# Design review: a minibinder for a bacterial anti-sigma factor antagonist

The target was a bacterial anti-sigma factor antagonist.

Target sequence: MVFMLKVHAKKLGNVTVLCLQGQIVNGETKALRDSMNSMLQTSVLILDFSRVTTVDAHGLGVLLELRAQTEENGIRFKLINVSKHLLKVFEITRLDTVFQISSAVEFFPAAASHRAMMQALKSCA

Starting binder sequence: MKSLKERVKELKEYLEENGLSPERFFKDLFKVAKKRKDPILRKHLKEIVKEFEKQDPDFKLPD

Modelled complex:
């Protein structure tokens, strides 16, 4: 069975939010990789997991590739809205210590950035 | 902190709920650990697999 992953990019200044919907599993990761290759001009890359139902081990590997690419290019890389069910996978693999997994509230460093970031995150819901 | 036994039980439930093969899942995780050159993760995965084998007698991970 093939599960389609949808990736929608929202850009607000130097922040890019990738709104993910579906499953980040083997056979469905190309959209995510392609999105990263086109978004290397940002300062902050946020992956919004609010509509992600499943991540398998291949998907975890792709996320690690993206983290390495963003680190190489000086881009802050964060995961938000990761469900309790998905956190079980990150925790048992100890990848919760590798990724910055945050609530949306923790992304507001300054007033102007805070409003813009909160508006971008609402568009993923 | 949850024990290894509890965390493996939760992983088993997660894999069942999502229709994911445990054998494929661990095979791919070992690939991730090898690619990262992460011996701590690799050792941790071996401990997880041992506990998973205790909880699921039909589970077998190929060498």
């Amino acid at each position: 069975m093939v599960f389609m992953l949808k990736v929608h990019a929202k850009k607000l200044g130097n922040v890019t939010v990738l709104c993910l919907q579906g499953q980040i599993v083997n056979g469905e990761t190309k959209a995510l990789r392609d999105s990263m290759n086109s978004m290397l001009q940002t300062s902050v890359l946020i992956l919004d997991f609010s509509r992600v139902t499943t991540v398998d081990a291949h998907g975890l590997g792709v996320l690690l590739e993206l983290r390495a690419q963003t680190e190489e290019n000086g881009i802050r890389f964060k995961l938000i809205n990761v469900s309790k069910h998905l956190l079980k996978v990150f925790e048992i693999t100890r990848l919760d210590t590798v990724f910055q997994i945050s609530s949306a509230v923790e992304f507001f460093p300054a007033a102007a950035s805070h409003r813009a970031m909160m508006q971008a995150l609402k568009s993923c819901a | 902190m949850k024990s290894l036994k509890e965390r493996v039980k939760e992983l088993k439930e997660y894999l069942e709920e999502n229709g994911l093969s445990p054998e494929r899942f661990f095979k791919d995780l070992f690939k991730v650990a090898k690619k990262r050159k992460d011996p701590i993760l690799r050792k941790h995965l071996k401990e997880i697999v041992k506990e998973f084998e205790k909880q699921d007698p039909d589970f077998k991970l190929p060498d």

All structures and all effects of sequence changes were inferred from computational predictions, not measured.

## Design 1: position 44

Swapping H to R at position 44 of the starting binder seemed favorable to predicted binding. Both side chains, on helix 3, hydrogen-bonded to the backbone of target I92 and lay against target R94. The arginine also brought like charges together, and binder L29 lost contact with target T93, so the contacts did not explain the gain. This design became the baseline.

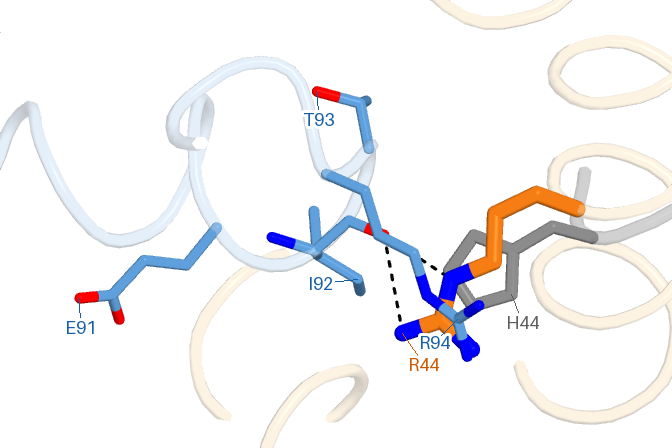
H to R at position 44 near target I92 and R94, with the old side chain gray, the new one orange and target residues blue. Only one of the repeated predictions is pictured each time, with dashes for its possible hydrogen bonds; a bond that most other predictions lack is treated as absent in the text.

## Design 2: positions 10, 14, 32 and 44

With E to D at position 10, Y to L at 14, V to L at 32 and R to M at 44, the complex was predicted to form far less readily. Binder Y14 and R44 had hydrogen-bonded to the backbones of target V55 and I92, respectively, which their hydrophobic replacements could not do. Although L32 reached more of the target, the binder shifted and its N18 left target T54. The lost hydrogen bonds may have mattered, but no swap could be blamed individually. The baseline stood.

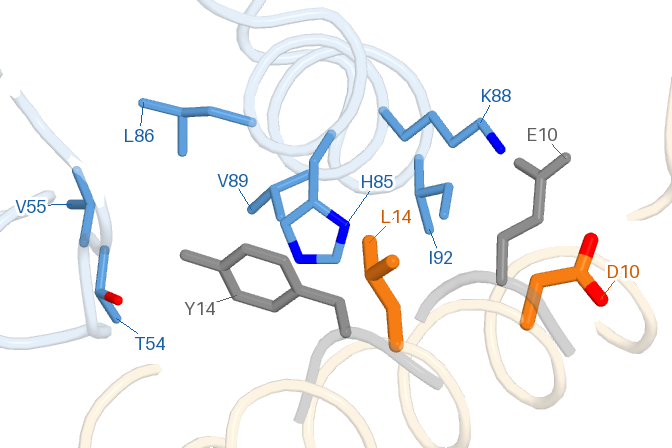
Y to L at position 14 and E to D at 10, with target V55, H85, K88 and I92.

## Design 3: position 48

After a swap of I to D at position 48, the modelled complex formed less readily. This helix 3 residue still touched target I92, though binder R7 no longer did. Pressing a carboxylate against a hydrophobic side chain probably cost hydration with little in return. I48 was retained.

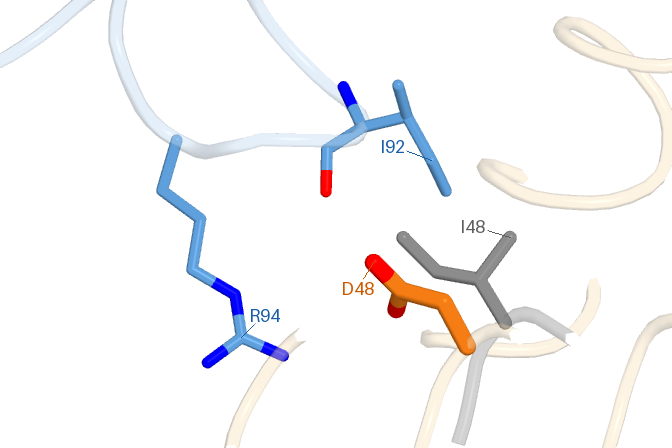
I to D at position 48, with target I92 and R94.

## Design 4: position 36

For the binder carrying R to E at position 36, predicted association was favored over the baseline. On helix 2, R36 had rested against target L64, whereas E36 only grazed it. The binder repositioned: its R7 gained a hydrogen bond to the backbone of target I92 and contact with target R94, while its Y14 lost the bond to target V55.

R36 had been near target R67 in the starting model, but relief of charge repulsion was at most a partial explanation, and the shift may have mattered more. E36 joined R44 in the baseline.

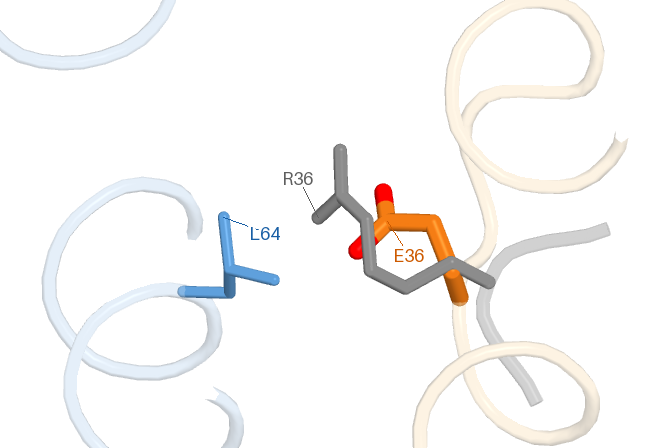
R to E at position 36, with target L64.

## Design 5: position 25

Once the binder acquired F to H at position 25, the complex was expected to be less stable. Either ring on helix 2 lay against target D56 and A57, while binder Y14 lost contact with target K88. The smaller, more polar histidine probably covered this surface less effectively. F25 stayed.

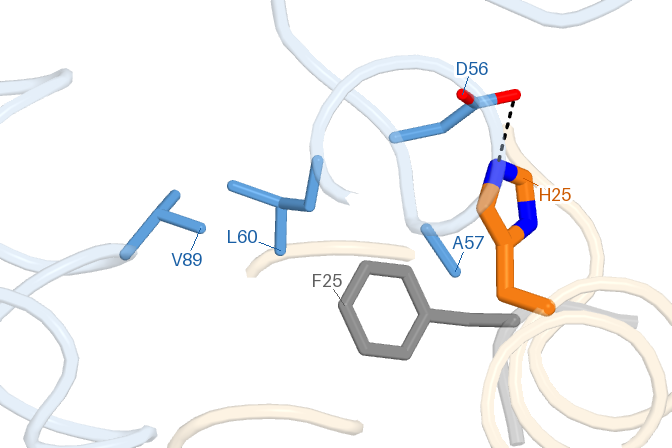
F to H at position 25, with target D56, A57, L60 and V89.

## Design 6: position 37

The variant with K to R at position 37 showed essentially no change in predicted affinity. The lysine, in a binder loop, had no persistent partner, and arginine merely brushed target A68 and E72. Exchanging positive side chains at the periphery apparently offered little, and the baseline kept K37.

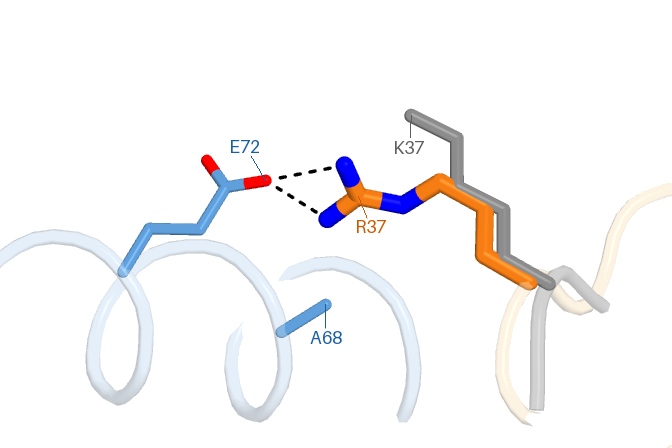
K to R at position 37, with target A68 and E72.

## Design 7: position 36

Placed in the baseline, E to D at position 36 appeared strongly unfavorable to predicted binding. The shorter side chain lost even the light touch on target L64. The binder shifted back toward its earlier contacts, with its Y14 regaining the bond to target V55 and its R7 losing the bond to target I92. Negative charge alone evidently did not account for the benefit of E36, which was kept.

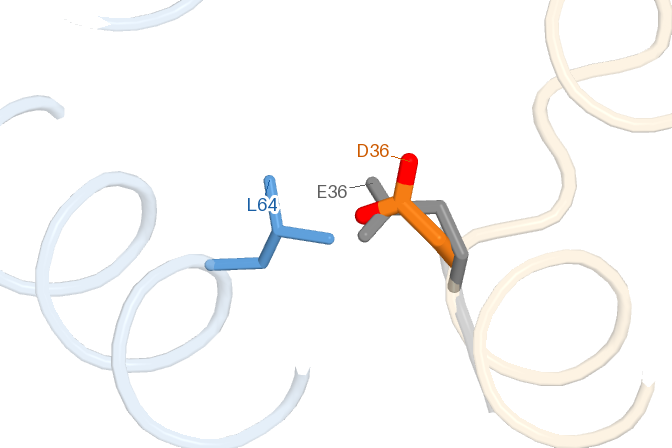
E to D at position 36, with target L64.

## Design 8: position 28

When the binder underwent D to R at position 28, its complex was predicted to form much less readily. D28, on helix 2, had sat near the similarly charged target D56, while arginine settled against target A57 and H58. That looked helpful on paper, and binder Y14 parting from target K88 hardly explained so large a loss. The swap was dropped.

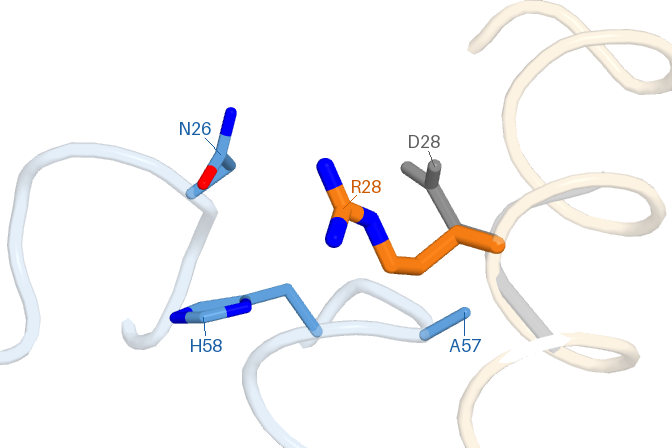
D to R at position 28, with target N26, A57 and H58.

## Design 9: position 32

Upon swapping V to N at position 32, the complex formed less readily in the prediction. The valine on helix 2 had fitted against target G61, where the lack of a side chain allows close approach. Asparagine instead hydrogen-bonded to the backbone of target A57, and binder L41 lost contact with target L64. The new bond apparently did not repay the lost nonpolar packing, and V32 remained.

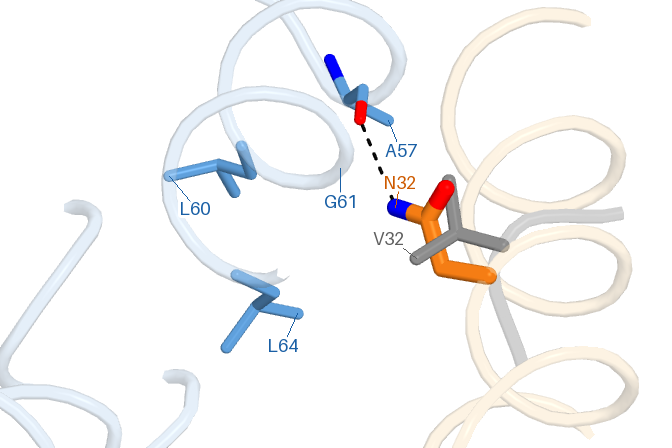
V to N at position 32, with target A57, G61 and L64.

## Design 10: position 36

With E to M at position 36, computed association was strongly disfavored relative to the baseline. Methionine made fuller contact with target L64, yet the binder moved much as it had with aspartate, and its R7 again lost the hydrogen bond to target I92 and the contact with target R94. This suggested that position 36 acted through the binder's overall placement more than through local packing. E36 stayed.

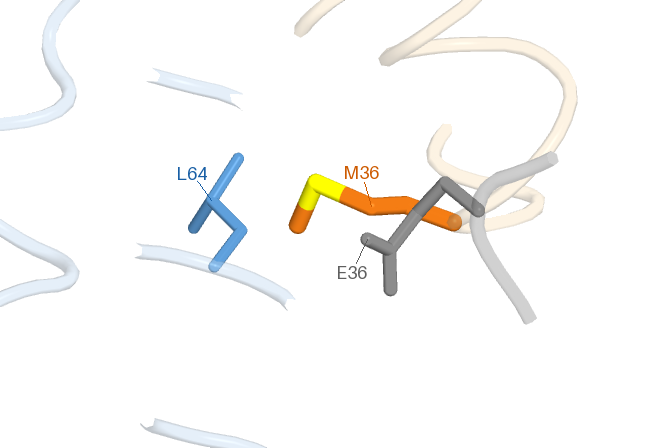
E to M at position 36, with target L64.

## Design 11: positions 10, 29, 36 and 62

Given E to D at position 10, L to F at 29, E to R at 36 and P to H at 62, the complex was predicted to be more stable. On helix 2, L29 had touched target A57, while the larger F29 spanned target A57, L60 and T93. The restored R36 lay against target L64 and hydrogen-bonded to its backbone. Position 10 moved from target I92 to K88, near the like charge of target E91, and neither loop residue at 62 engaged the target.

As the binder shifted, its K2 and E13 formed salt bridges with target E91 and K88, respectively. Fuller packing by F29 was a plausible contributor, though this design alone could not apportion credit. All four swaps entered the baseline.

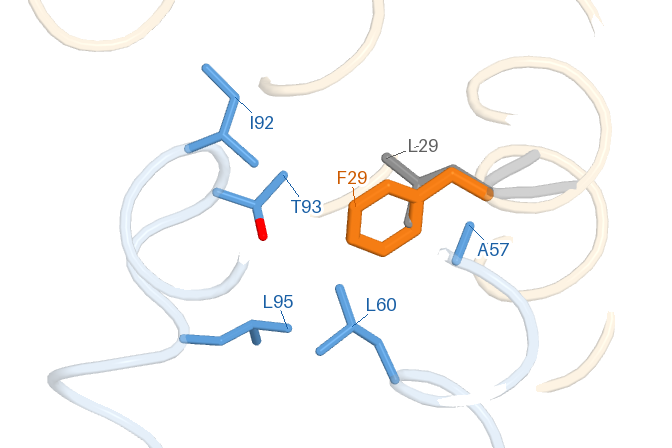
L to F at position 29, with target A57, L60 and T93.

## Design 12: positions 2, 13, 29 and 36

The variant combining K to N at position 2, E to Q at 13, F to I at 29 and R to L at 36 showed a large loss in predicted affinity. The neutral N2 and Q13 gave up the salt bridges to target E91 and K88. I29 only skimmed target A57, L60 and L95, and L36 touched target L64 without the hydrogen bond. Any of these losses could have contributed, and none of the swaps was kept.

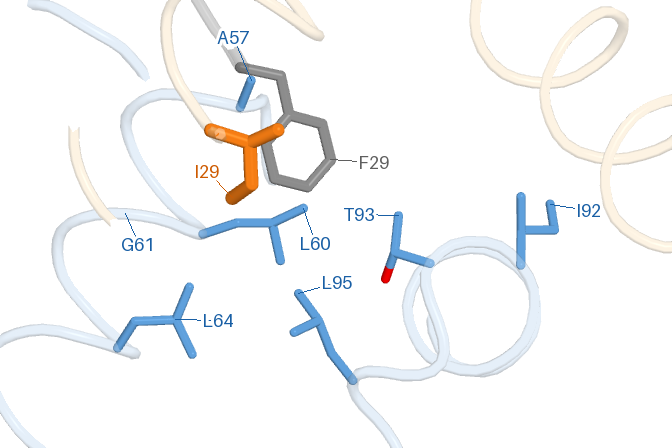
F to I at position 29, with target A57, L60, T93 and L95.

## Design 13: position 20

Introducing L to F at position 20 seemed unfavorable to modelled binding. In the loop after helix 1, leucine had contacted target D56, and phenylalanine reached target T54 as well. The added contact did not explain the decline, although a bulky ring may suit this polar target loop poorly. L20 was retained.

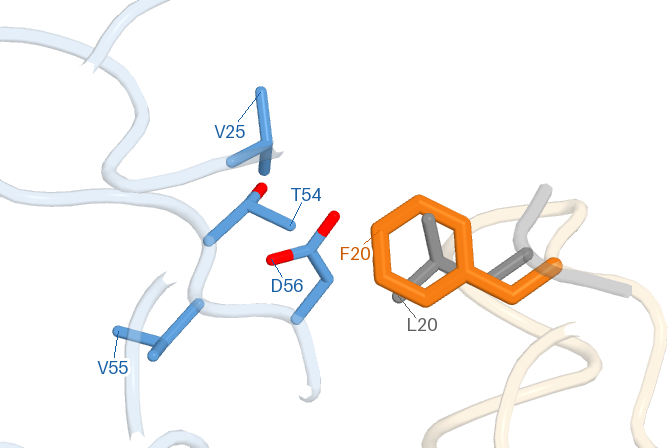
L to F at position 20, with target T54, V55 and D56.

## Design 14: position 7

With R to Q at position 7, the complex was expected to form about as readily as before. R7, on helix 1, had contacted target E91 and R94 and hydrogen-bonded to the backbone of target I92, whereas glutamine simply leaned on I92. The salt bridges from binder K2 and E13 also disappeared. Perhaps in compensation, binder R44 took up a bond to target I92 and binder F29 reached target L95. The baseline kept R7.

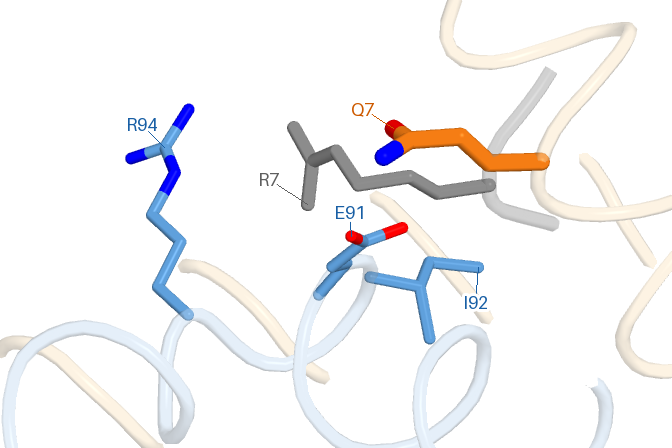
R to Q at position 7, with target E91, I92 and R94.

## Design 15: positions 2, 18, 32 and 48

After K to Y at position 2, N to R at 18, V to H at 32 and I to L at 48, the modelled complex formed far less readily. The binder could not be placed reliably, so its new contacts were unknown. In the baseline, K2 had paired with target E91, N18 had hydrogen-bonded to target T54 and H85, V32 had met target G61, and I48 had covered target I92 and T93. Crowding by the larger H32 was one possible cause among several. The baseline was unchanged.

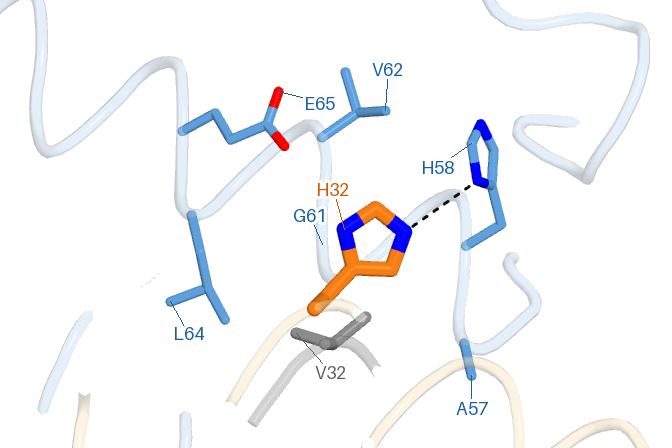
V to H at position 32, with target A57, G61, L64 and E65.

## Design 16: position 31

For the binder carrying K to E at position 31, predicted association was on par with the baseline. Neither side chain at this helix 2 position made lasting contact with the target, which probably explained why charge reversal was tolerated. The swap was not carried forward.

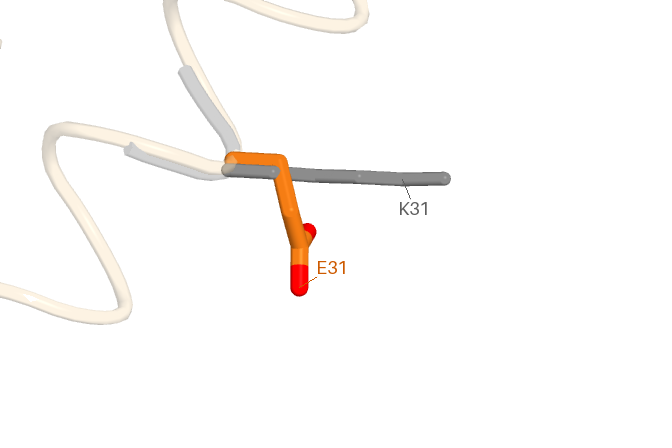
K to E at position 31, with no target residue near enough to be drawn.

## Design 17: position 29

Once the binder took on F to L at position 29, the complex was computed to be less stable. Leucine still met target A57 and T93 but fell short of L60. Target T93 also lost its backbone hydrogen bond with binder R44 and its contact with binder I48. This reversal isolated one swap from design 11 and supported a contribution from the aromatic ring itself. F29 stayed.

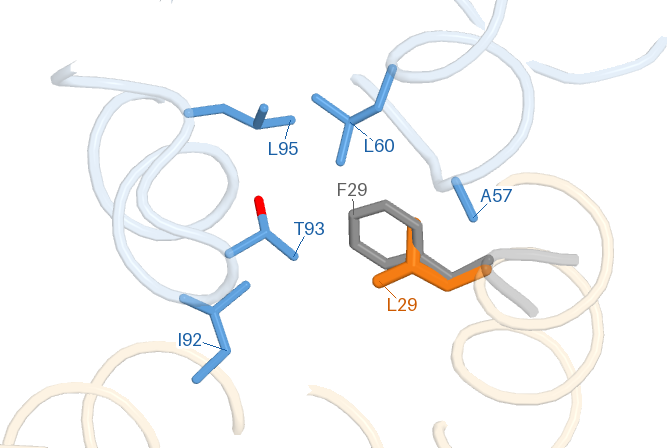
F to L at position 29, with target A57, L60 and T93.

## Design 18: position 29

The variant with F to E at position 29 showed a large drop in predicted affinity. No dependable binding arrangement emerged, so the glutamate's contacts could not be read. A charge was probably costly on the largely nonpolar patch around target A57, L60 and T93 that the ring had covered. The baseline kept F29.

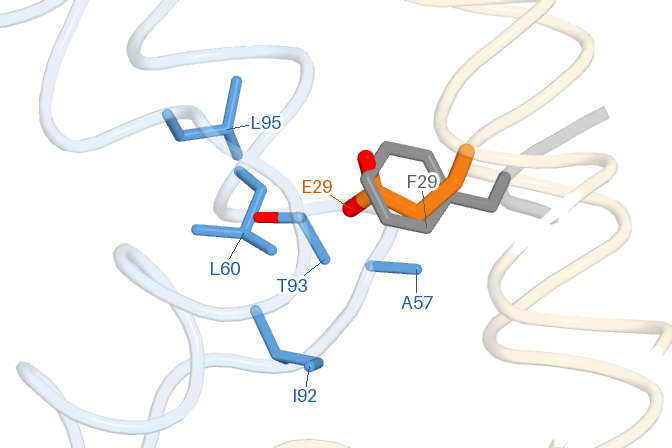
F to E at position 29, with target A57, L60, T93 and L95.

## The resulting binder

Design 11 was the best overall, with predicted binding far better than that of the starting binder. It carried E to D at position 10, L to F at 29, H to R at 44 and P to H at 62, while position 36 had returned to its original arginine. Its interface was modelled with confidence.

Final binder sequence: MKSLKERVKDLKEYLEENGLSPERFFKDFFKVAKKRKDPILRKRLKEIVKEFEKQDPDFKLHD

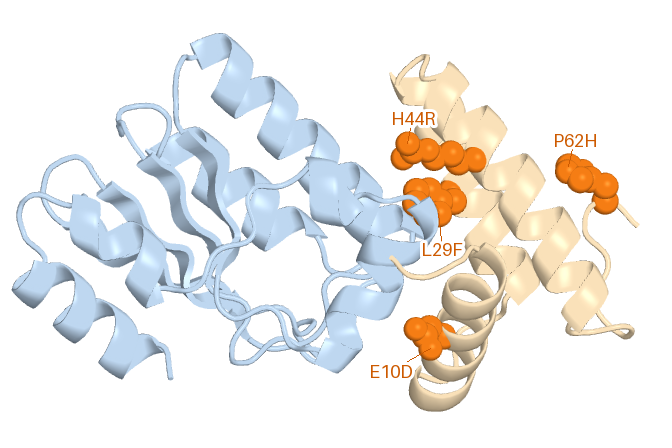
The whole final complex, with the target pale blue, the binder pale orange and side chains that differ from the start as orange spheres.

## What this target wants from a binder

The predictions favored a hydrophobic center: binder F29 across target A57, L60 and T93, binder F25 against target D56, A57 and V89, a compact V32 opposite target G61, and I48 over target I92 and T93. A polar or charged swap at each of these positions weakened predicted binding, and even leucine fell short at 29.

Around that center, the favored design hydrogen-bonded to the target backbone through binder R7, Y14, R36 and R44, and to target T54 and H85 through binder N18. Arginine was preferred to histidine at 44, while Y14 and N18 were changed only in combination, leaving their individual worth uncertain. Binder positions 7, 31 and 37 tolerated the swaps tried, and the salt bridges from K2 and E13 appeared dispensable in one design.

Binder position 36 seemed to depend on context: glutamate was preferred before design 11, yet arginine served alongside that design's other swaps. The predictions favored avoiding aspartate and methionine there, keeping aspartate over arginine at 28 and leucine over phenylalanine at 20, and keeping charge out of the hydrophobic center.